The target is a response regulator from the Bacteroidota/Chlorobiota group.

Target sequence: MSKILIAEDEVLMLKALEFKLKKDGYQVDVAADGRQAMEKVKSNTYDLILTDIMMPFVGGMEILSYIKNDPIKKSTPVLLISAVGLENVVLEGFHLGADDFIYKPFNLNELSVRIKRYIKQNVF

Starting minibinder sequence: SDEIDPNDSPEKKSRKRMIQILLPILAPVLYLYQAAKQAAKAGSEEGKKLEKEAGAIASGILSTMEALDAANNQ

This is the structural model for those sequences.
């Protein structure tokens, strides 16, 4: 069972993401801000990290940088949630090794499809 | 996906169908909620009203789906 970290500081969105990904069959850890997210990525292993770019204290770009500079963790897919109009941040994210960007507004089923693309599955 | 098993009870099938209906509705309401929240932050009185209304709807949908799911997994 693949394990996903969701970092999102808006409570209703975090709960919706958690509900959707659990129903998709993933193990889900949640972080309500960037400090919690950073603590969790340092102390746990994940198969994918989904993080908002803009969070209090520690942003998604800092989490991305930590993961991609770690020789063991750098293979972990990191998907960034971004608002429209942040093109320079998106370019910086790809330079730092982000695997994908999910632009707001997004459909939860579309998000599920994108996540599945990055998580290795044992077929049948 | 919370697939409907032919061997599920009628009650369990009904709860799974309701979750399937509610989940696609939640995403646009959350988008509206987040947009209203930004407008409210900028001082819009319409934004403040919409934030309250959309937030209540999103929270209600989430609570309903959680209760249905809990009933199915006991």
């Amino acid at each position: 069972m693949s394990k996903i970290l969701i970092a999102e500081d808006e409570v209703l969105m975090l709960k919706a993401l958690e509900f959707k990904l659990k129903k998709d069959g993933y193990q889900v850890d949640v972080a309500a801000d960037g400090r919690q997210a950073m603590e969790k990525v340092k102390s746990n292993t994940y198969d994918l990290i989904l993080t908002d770019i803009m969070m209090p204290f520690v942003g998604g770009m800092e989490i991305l940088s930590y993961i991609k500079n770690d020789p063991i963790k750098k293979s972990t897919p990191v998907l960034l949630i971004s608002a429209v109009g942040l093109e320079n941040v998106v370019l910086e994210g790809f330079h730092l090794g982000a695997d994908d960007f999910i632009y707001k507004p997004f459909n939860l089923n579309e998000l599920s499809v994108r996540i599945k693309r990055y998580i290795k599955q044992n077929v049948f | 996906s919370d697939e409907i098993d032919p061997n599920d009870s009628p009650e369990k099938k009904s709860r799974k169908r309701m979750i399937q209906i509610l989940l696609p509705i939640l995403a646009p309401v959350l988008y509206l909620y987040q947009a209203a929240k930004q407008a409210a932050k900028a001082g819009s009185e319409e934004g403040k009203k919409l934030e309250k209304e959309a937030g209540a709807i999103a929270s209600g949908i989430l609570s309903t789906m959680e209760a249905l799911d809990a009933a199915n997994n006991q």

All structures and binding effects here are computed rather than measured, and they may be mistaken.

The first step changes the binder from A to L at position 27, L to F at position 62 and M to R at position 65. Predicted affinity decreases sharply. Originally, A27 on helix 1 meets target L108, while L62 and M65 on helix 2 meet target K15 and F19. The variant cannot be placed reliably, so crowding by the larger side chains is only a guess. The starting design remains the incumbent.

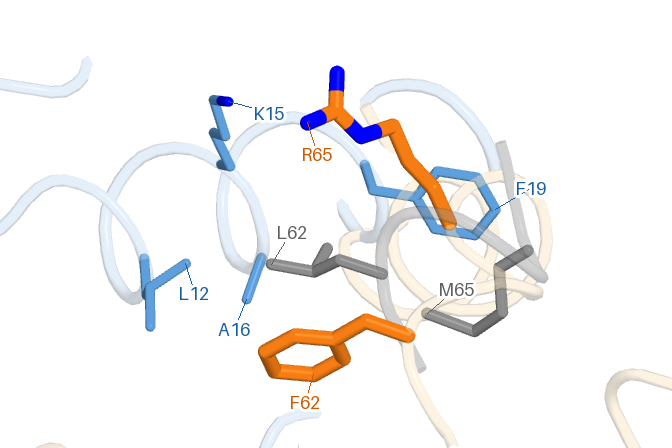
The swaps at 62 and 65, overlaid on the earlier pose, with old side chains gray, new ones orange and target L12, K15, A16 and F19 blue. Each close-up shows one of several predicted models, with close polar atoms joined by dashes; the text counts only contacts that most of the models share.

Next come L to M at position 23, A to V at position 27 and L to S at position 30. The variant is inferior by the score. M23 adds target F19 to the leucine's contacts, and V27 reaches target M13, but S30 nearly lets go of target L12 and M13. A small polar serine probably covers these greasy side chains too poorly for the gains to compensate.

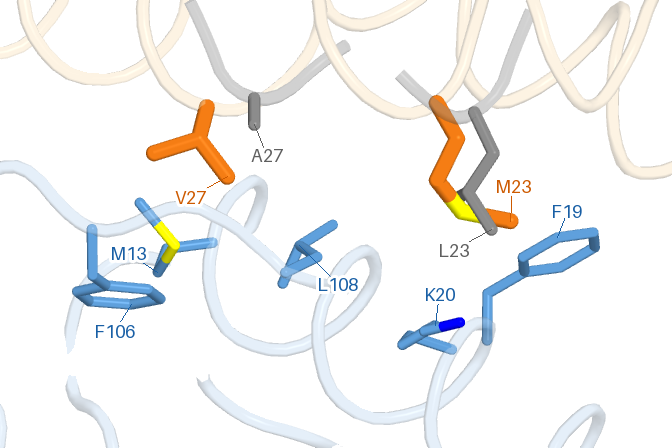
The swaps at 23 and 27 beside target M13, F19, K20 and L108.

Step three tries L to Y at position 26, S to E at position 59 and L to W at position 62. The calculation strongly disfavors it. The original leucines rest against target A16 and K15, and S59 grazes target L12. No dependable binding mode emerges, leaving it unclear whether the large rings or the added charge are responsible.

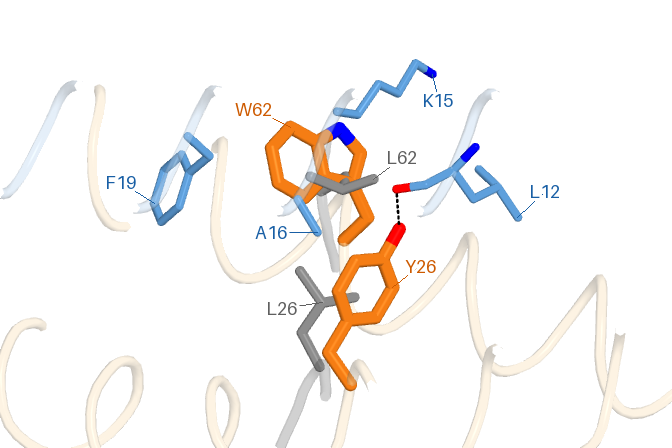
The swaps at 26 and 62 with target L12, K15, A16 and F19.

With D to L at position 2, L to Y at position 30 and M to Q at position 65, predicted affinity falls steeply. Leucine cannot keep the salt bridge from binder D2 to target K23, and the other swaps put polar groups where the binder meets target L12, M13 and F19. Either could hurt, but the new complex is too uncertain to tell.

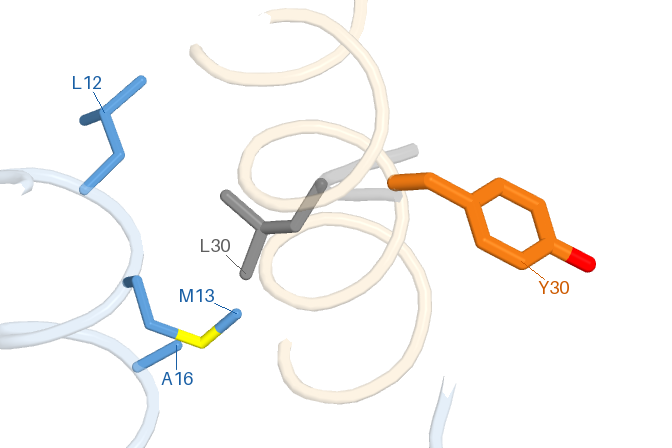
L to Y at position 30 near target L12, M13 and A16.

Step five combines I to L at position 19, A to V at position 58 and D to Y at position 69. The calculation favors it, and it becomes the incumbent. V58 settles against target L12, which alanine only brushes. Y69 stays against target F19 and K23, trading the salt bridge to K23 for a hydrogen bond, while L19 loses the isoleucine's contact with target F19.

Elsewhere, binder L26 reaches target L108, binder L30 shifts from target L12 to A16, and binder K37 loses its salt bridge to target E10. Better nonpolar packing may outweigh these losses, but no single swap can claim the gain.

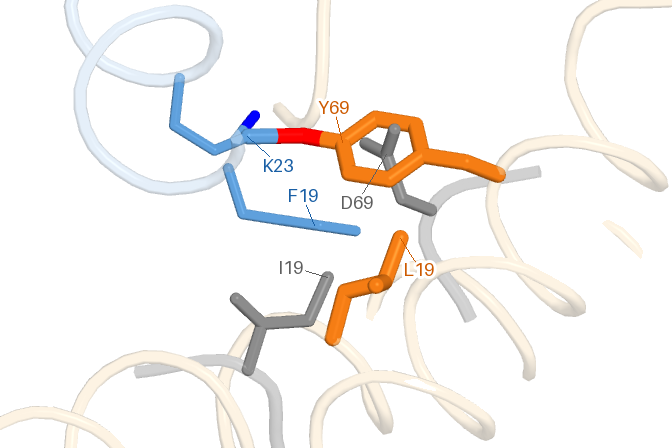
The swaps at 19 and 69 beside target F19 and K23.

On this background, the next swaps are Y to T at position 31, Q to K at position 34 and L to E at position 62. The result is far inferior by the score and has no trustworthy placement. In the incumbent, Y31 and Q34 lie against the target loop at P105 and F106, and Q34 hydrogen-bonds to the F106 backbone. Binder L62 spans target K15, A16 and F19. Removing a ring and introducing charges plausibly disturbs both patches.

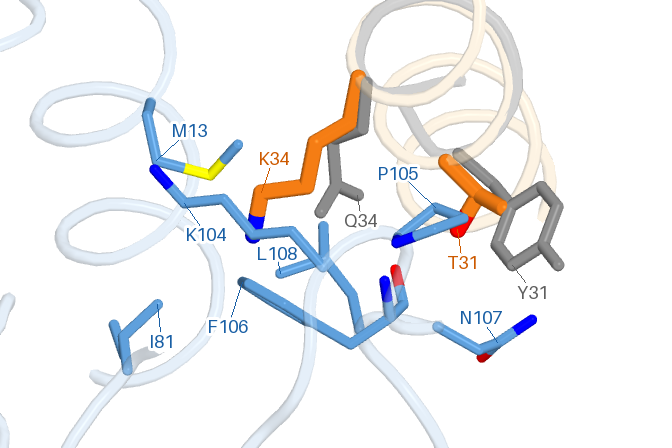
The swaps at 31 and 34, overlaid on the earlier pose, near target M13 and K104 through L108.

Step seven makes L to I at position 26, L to E at position 30 and S to V at position 59. Predicted affinity decreases greatly. Binder L30 sits among target M13, A16 and L108, where a glutamate would have to shed water without finding a charged partner. That is a likely cost, though the variant's own contacts cannot be established.

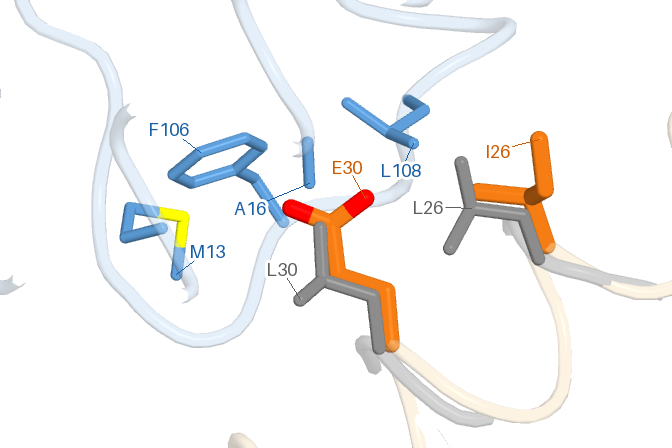
The swaps at 26 and 30, overlaid on the earlier pose, with target M13, A16, F106 and L108.

The following set is L to F at position 30, Q to F at position 34 and Y to Q at position 69. It is heavily disfavored by the calculation. F30 adds target F106 and F34 adds target K104, but the hydrogen bond from position 34 to the F106 backbone disappears, and Q69 loses target K23. Extra contact apparently does not make up for these polar links.

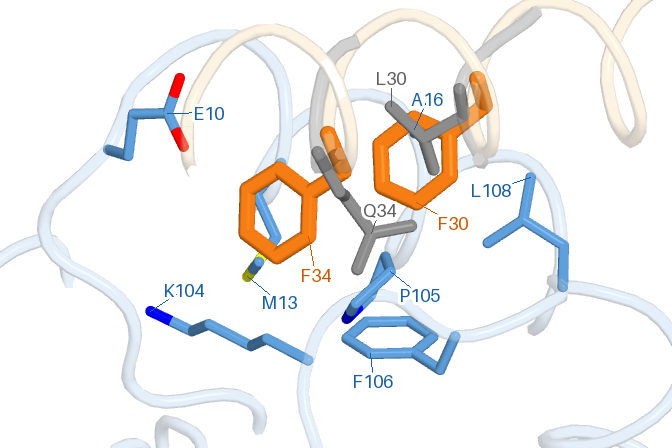
The swaps at 30 and 34 among target M13, A16, K104, P105, F106 and L108.

Step nine brings Q to V at position 34, A to M at position 35 and Q to K at position 38. By the score it is much inferior. The incumbent's Q34 and Q38 hydrogen-bond to the target backbone at F106 and K104, and A35 skims target P105. Valine has no side-chain group for such a bond, and methionine may need too much room, but there is no reliable structure to confirm either idea.

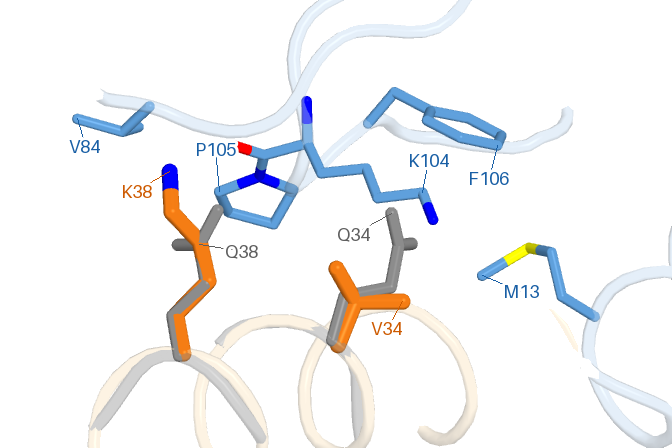
The swaps at 34 and 38, overlaid on the earlier pose, near target M13, V84, K104, P105 and F106.

Swapping Y to N at position 31, Y to F at position 33 and Q to F at position 34 causes a large decrease in predicted affinity. F33 lacks the hydroxyl that bonds to target E10, and F34 keeps only target M13. Binder Q38 loses its backbone bond, and binder L30 leaves target A16 and L108. N31 does bond to the target F106 backbone, and binder K37 regains its salt bridge to E10, but these seem insufficient replacements.

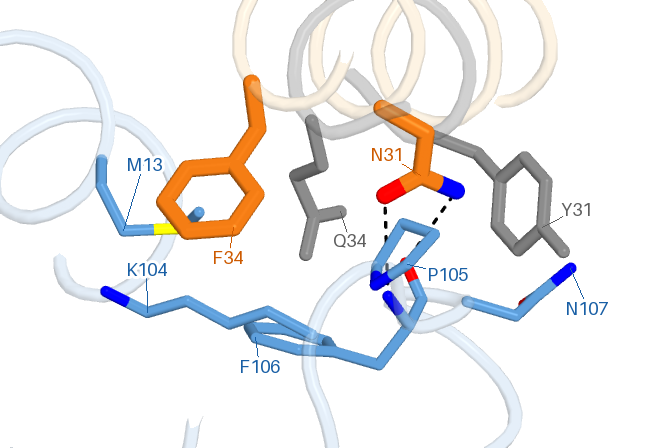
The swaps at 31 and 34 with target M13 and K104 through N107.

Step eleven tests L to M at position 23, Q to A at position 38 and E to R at position 66. The calculation disfavors it by a wide margin. M23 and R66 both gain contact with target F19, while A38 gives up the hydrogen bond to the target K104 backbone. That loss is one suspect, and a positive charge near the target's lysine-rich helix is another.

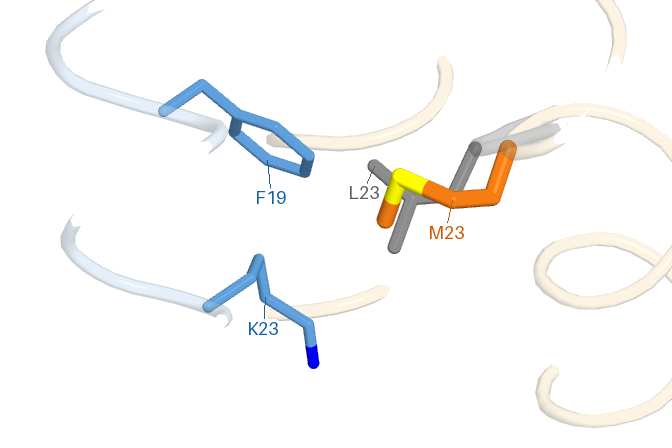
L to M at position 23 beside target F19 and K23.

Then come L to Y at position 30, Y to R at position 31 and M to A at position 65. Predicted affinity drops far below the incumbent's, and the binder's position becomes uncertain. The old contacts suggest several costs: a hydroxyl enters the nonpolar patch at target M13, A16 and L108, a ring leaves target P105 and F106, and alanine may be too short to reach target F19.

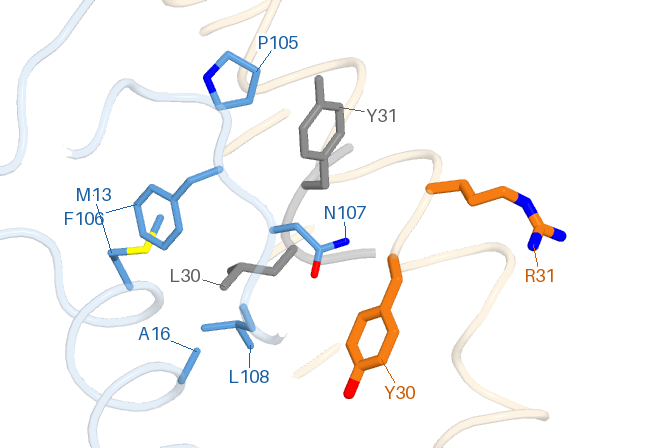
The swaps at 30 and 31, overlaid on the earlier pose, with target M13, A16 and P105 through L108.

Step thirteen makes L to F at position 26, A to S at position 27 and Y to D at position 69. This design is superior by the score and takes over as the incumbent. F26 spans target A16 and L108, where leucine meets only L108. S27 turns a glancing contact into packing and a backbone hydrogen bond with target L108, and D69 restores the salt bridge to target K23. Binder Y31 also gains target N107, while binder L23 leaves K23. Opposite swaps at 69 have now each accompanied a gain, so a favored set does not prove that each member helps.

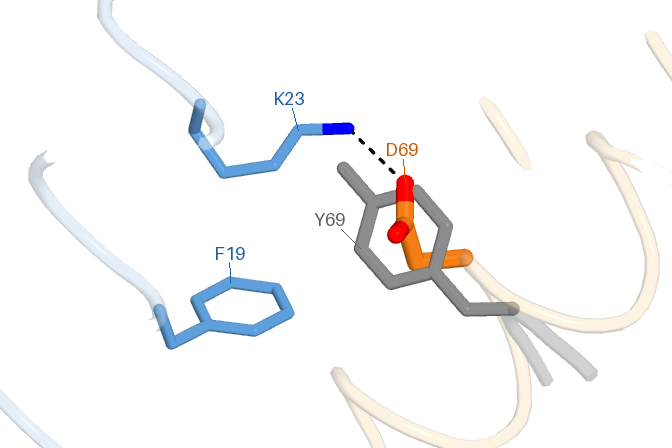
Y to D at position 69 beside target F19 and K23.

From there, Y to L at position 31, M to V at position 65 and D to I at position 69 are strongly disfavored by the calculation. They remove the ring lying along target P105, F106 and N107, shorten a partner of target F19, and erase a charge paired with target K23. No credible complex results, which suggests that hydrophobicity alone cannot stand in for shape and charge.

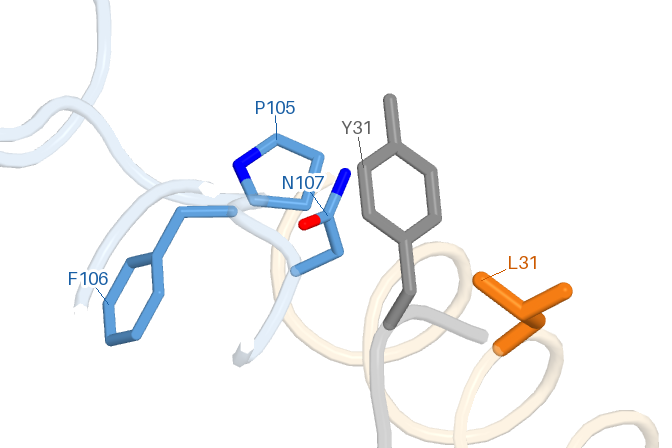
Y to L at position 31, overlaid on the earlier pose, with target P105, F106 and N107.

Step fifteen tries L to Q at position 19, V to W at position 58 and D to I at position 69. Predicted affinity decreases markedly. Q19 finds no lasting partner. W58 bonds to the target L12 backbone and reaches target A16, but binder F26 moves from target A16 and L108 to F19, and I69 loses the salt bridge. The tryptophan may be gaining its contacts at the expense of F26.

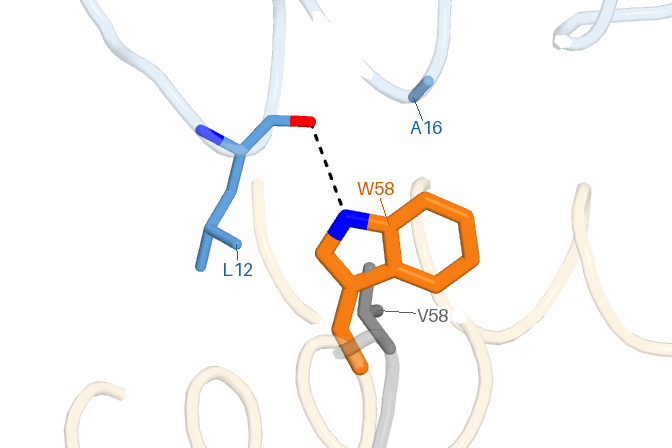
V to W at position 58 near target L12 and A16.

The next combination is L to M at position 23, V to A at position 58 and E to M at position 66. Predicted affinity increases, and all three swaps pass into the incumbent. Their partners are unchanged: target F19 for 23 and 66, and target L12 for 58. Binder L30 regains target L12, while binder S27, K37 and D69 lose some packing. Flexible, nonpolar methionines may fit the F19 ring better, but the contacts do not clearly explain the gain.

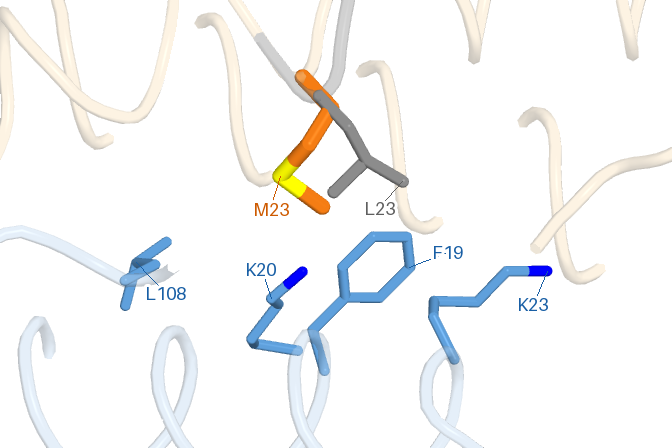
L to M at position 23 with target F19, K20, K23 and L108.

Step seventeen introduces L to D at position 62, M to S at position 65 and M to R at position 66. The variant is far inferior by the score. D62 largely loses the leucine's hold on target K15, A16 and F19. S65 and R66 still meet F19, but R66 sits close to the like-charged K15, and binder F26 loses target L108. Repulsion and thinner nonpolar cover are both plausible causes.

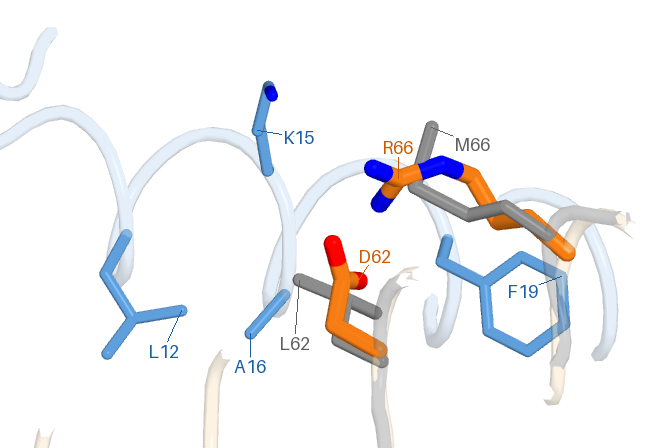
The swaps at 62 and 66 beside target L12, K15, A16 and F19.

Another step makes L to P at position 19, F to I at position 26 and A to I at position 58. The calculation heavily disfavors it. I26 only brushes target L108 and no longer reaches target A16. I58 keeps target L12, but binder L30 loses it, while binder M23 gains target K20. P19 has no stable target contact, yet may do harm by disrupting the backbone hydrogen bonds of helix 1.

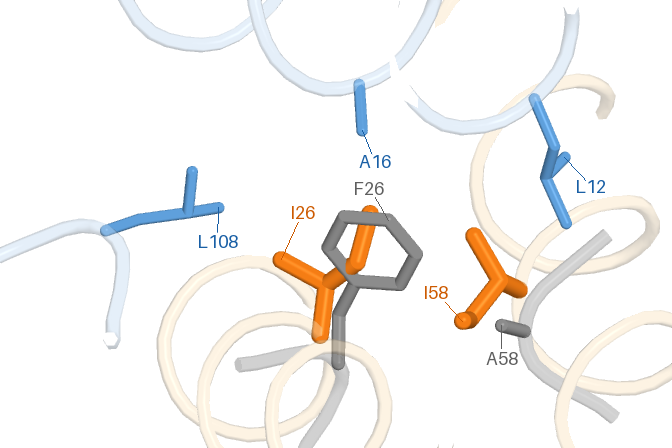
The swaps at 26 and 58 with target L12, A16 and L108.

The best design is the incumbent from step sixteen, with predicted affinity far above that of the start. It carries I to L at position 19, L to M at position 23, L to F at position 26, A to S at position 27 and E to M at position 66, and its interface is modelled with confidence.

Final sequence: SDEIDPNDSPEKKSRKRMLQILMPIFSPVLYLYQAAKQAAKAGSEEGKKLEKEAGAIASGILSTMMALDAANNQ

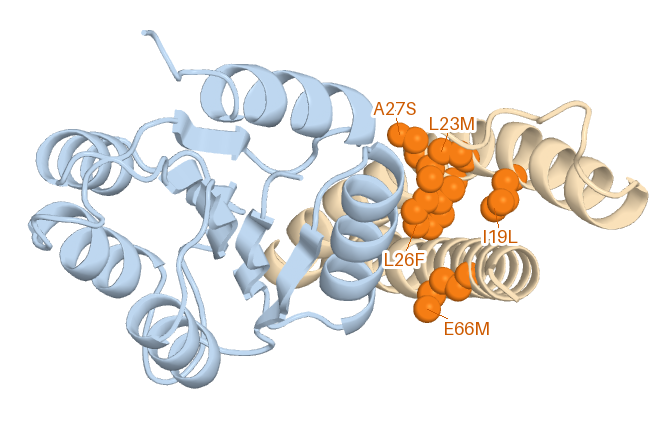
The whole final complex, with the target pale blue, the binder pale orange and side chains that differ from the start as orange spheres.

For this target, the predictions favor a nonpolar center on the binder. F26 and L30 cover the patch formed by target L12, M13, A16 and L108, with a small residue at 58 beside L12. Binder M23, L62, M65 and M66 surround target F19. Around that center, they favor specific polar partners: S27, Q34 and Q38 bonding to the target backbone at L108, F106 and K104, Y33 bonding to target E10, and D2 and D69 pairing with target K23, though tyrosine also serves at 69. The ring of binder Y31 lies along the target loop from P105 to N107.

Because the swaps come in sets, the cautions are inferences. The predictions disfavor sets that replace L30, Y31 or L62, remove the glutamines at 34 or 38, put arginine at 66 near target K15, add much bulk at 58, or leave position 69 without a polar link to target K23.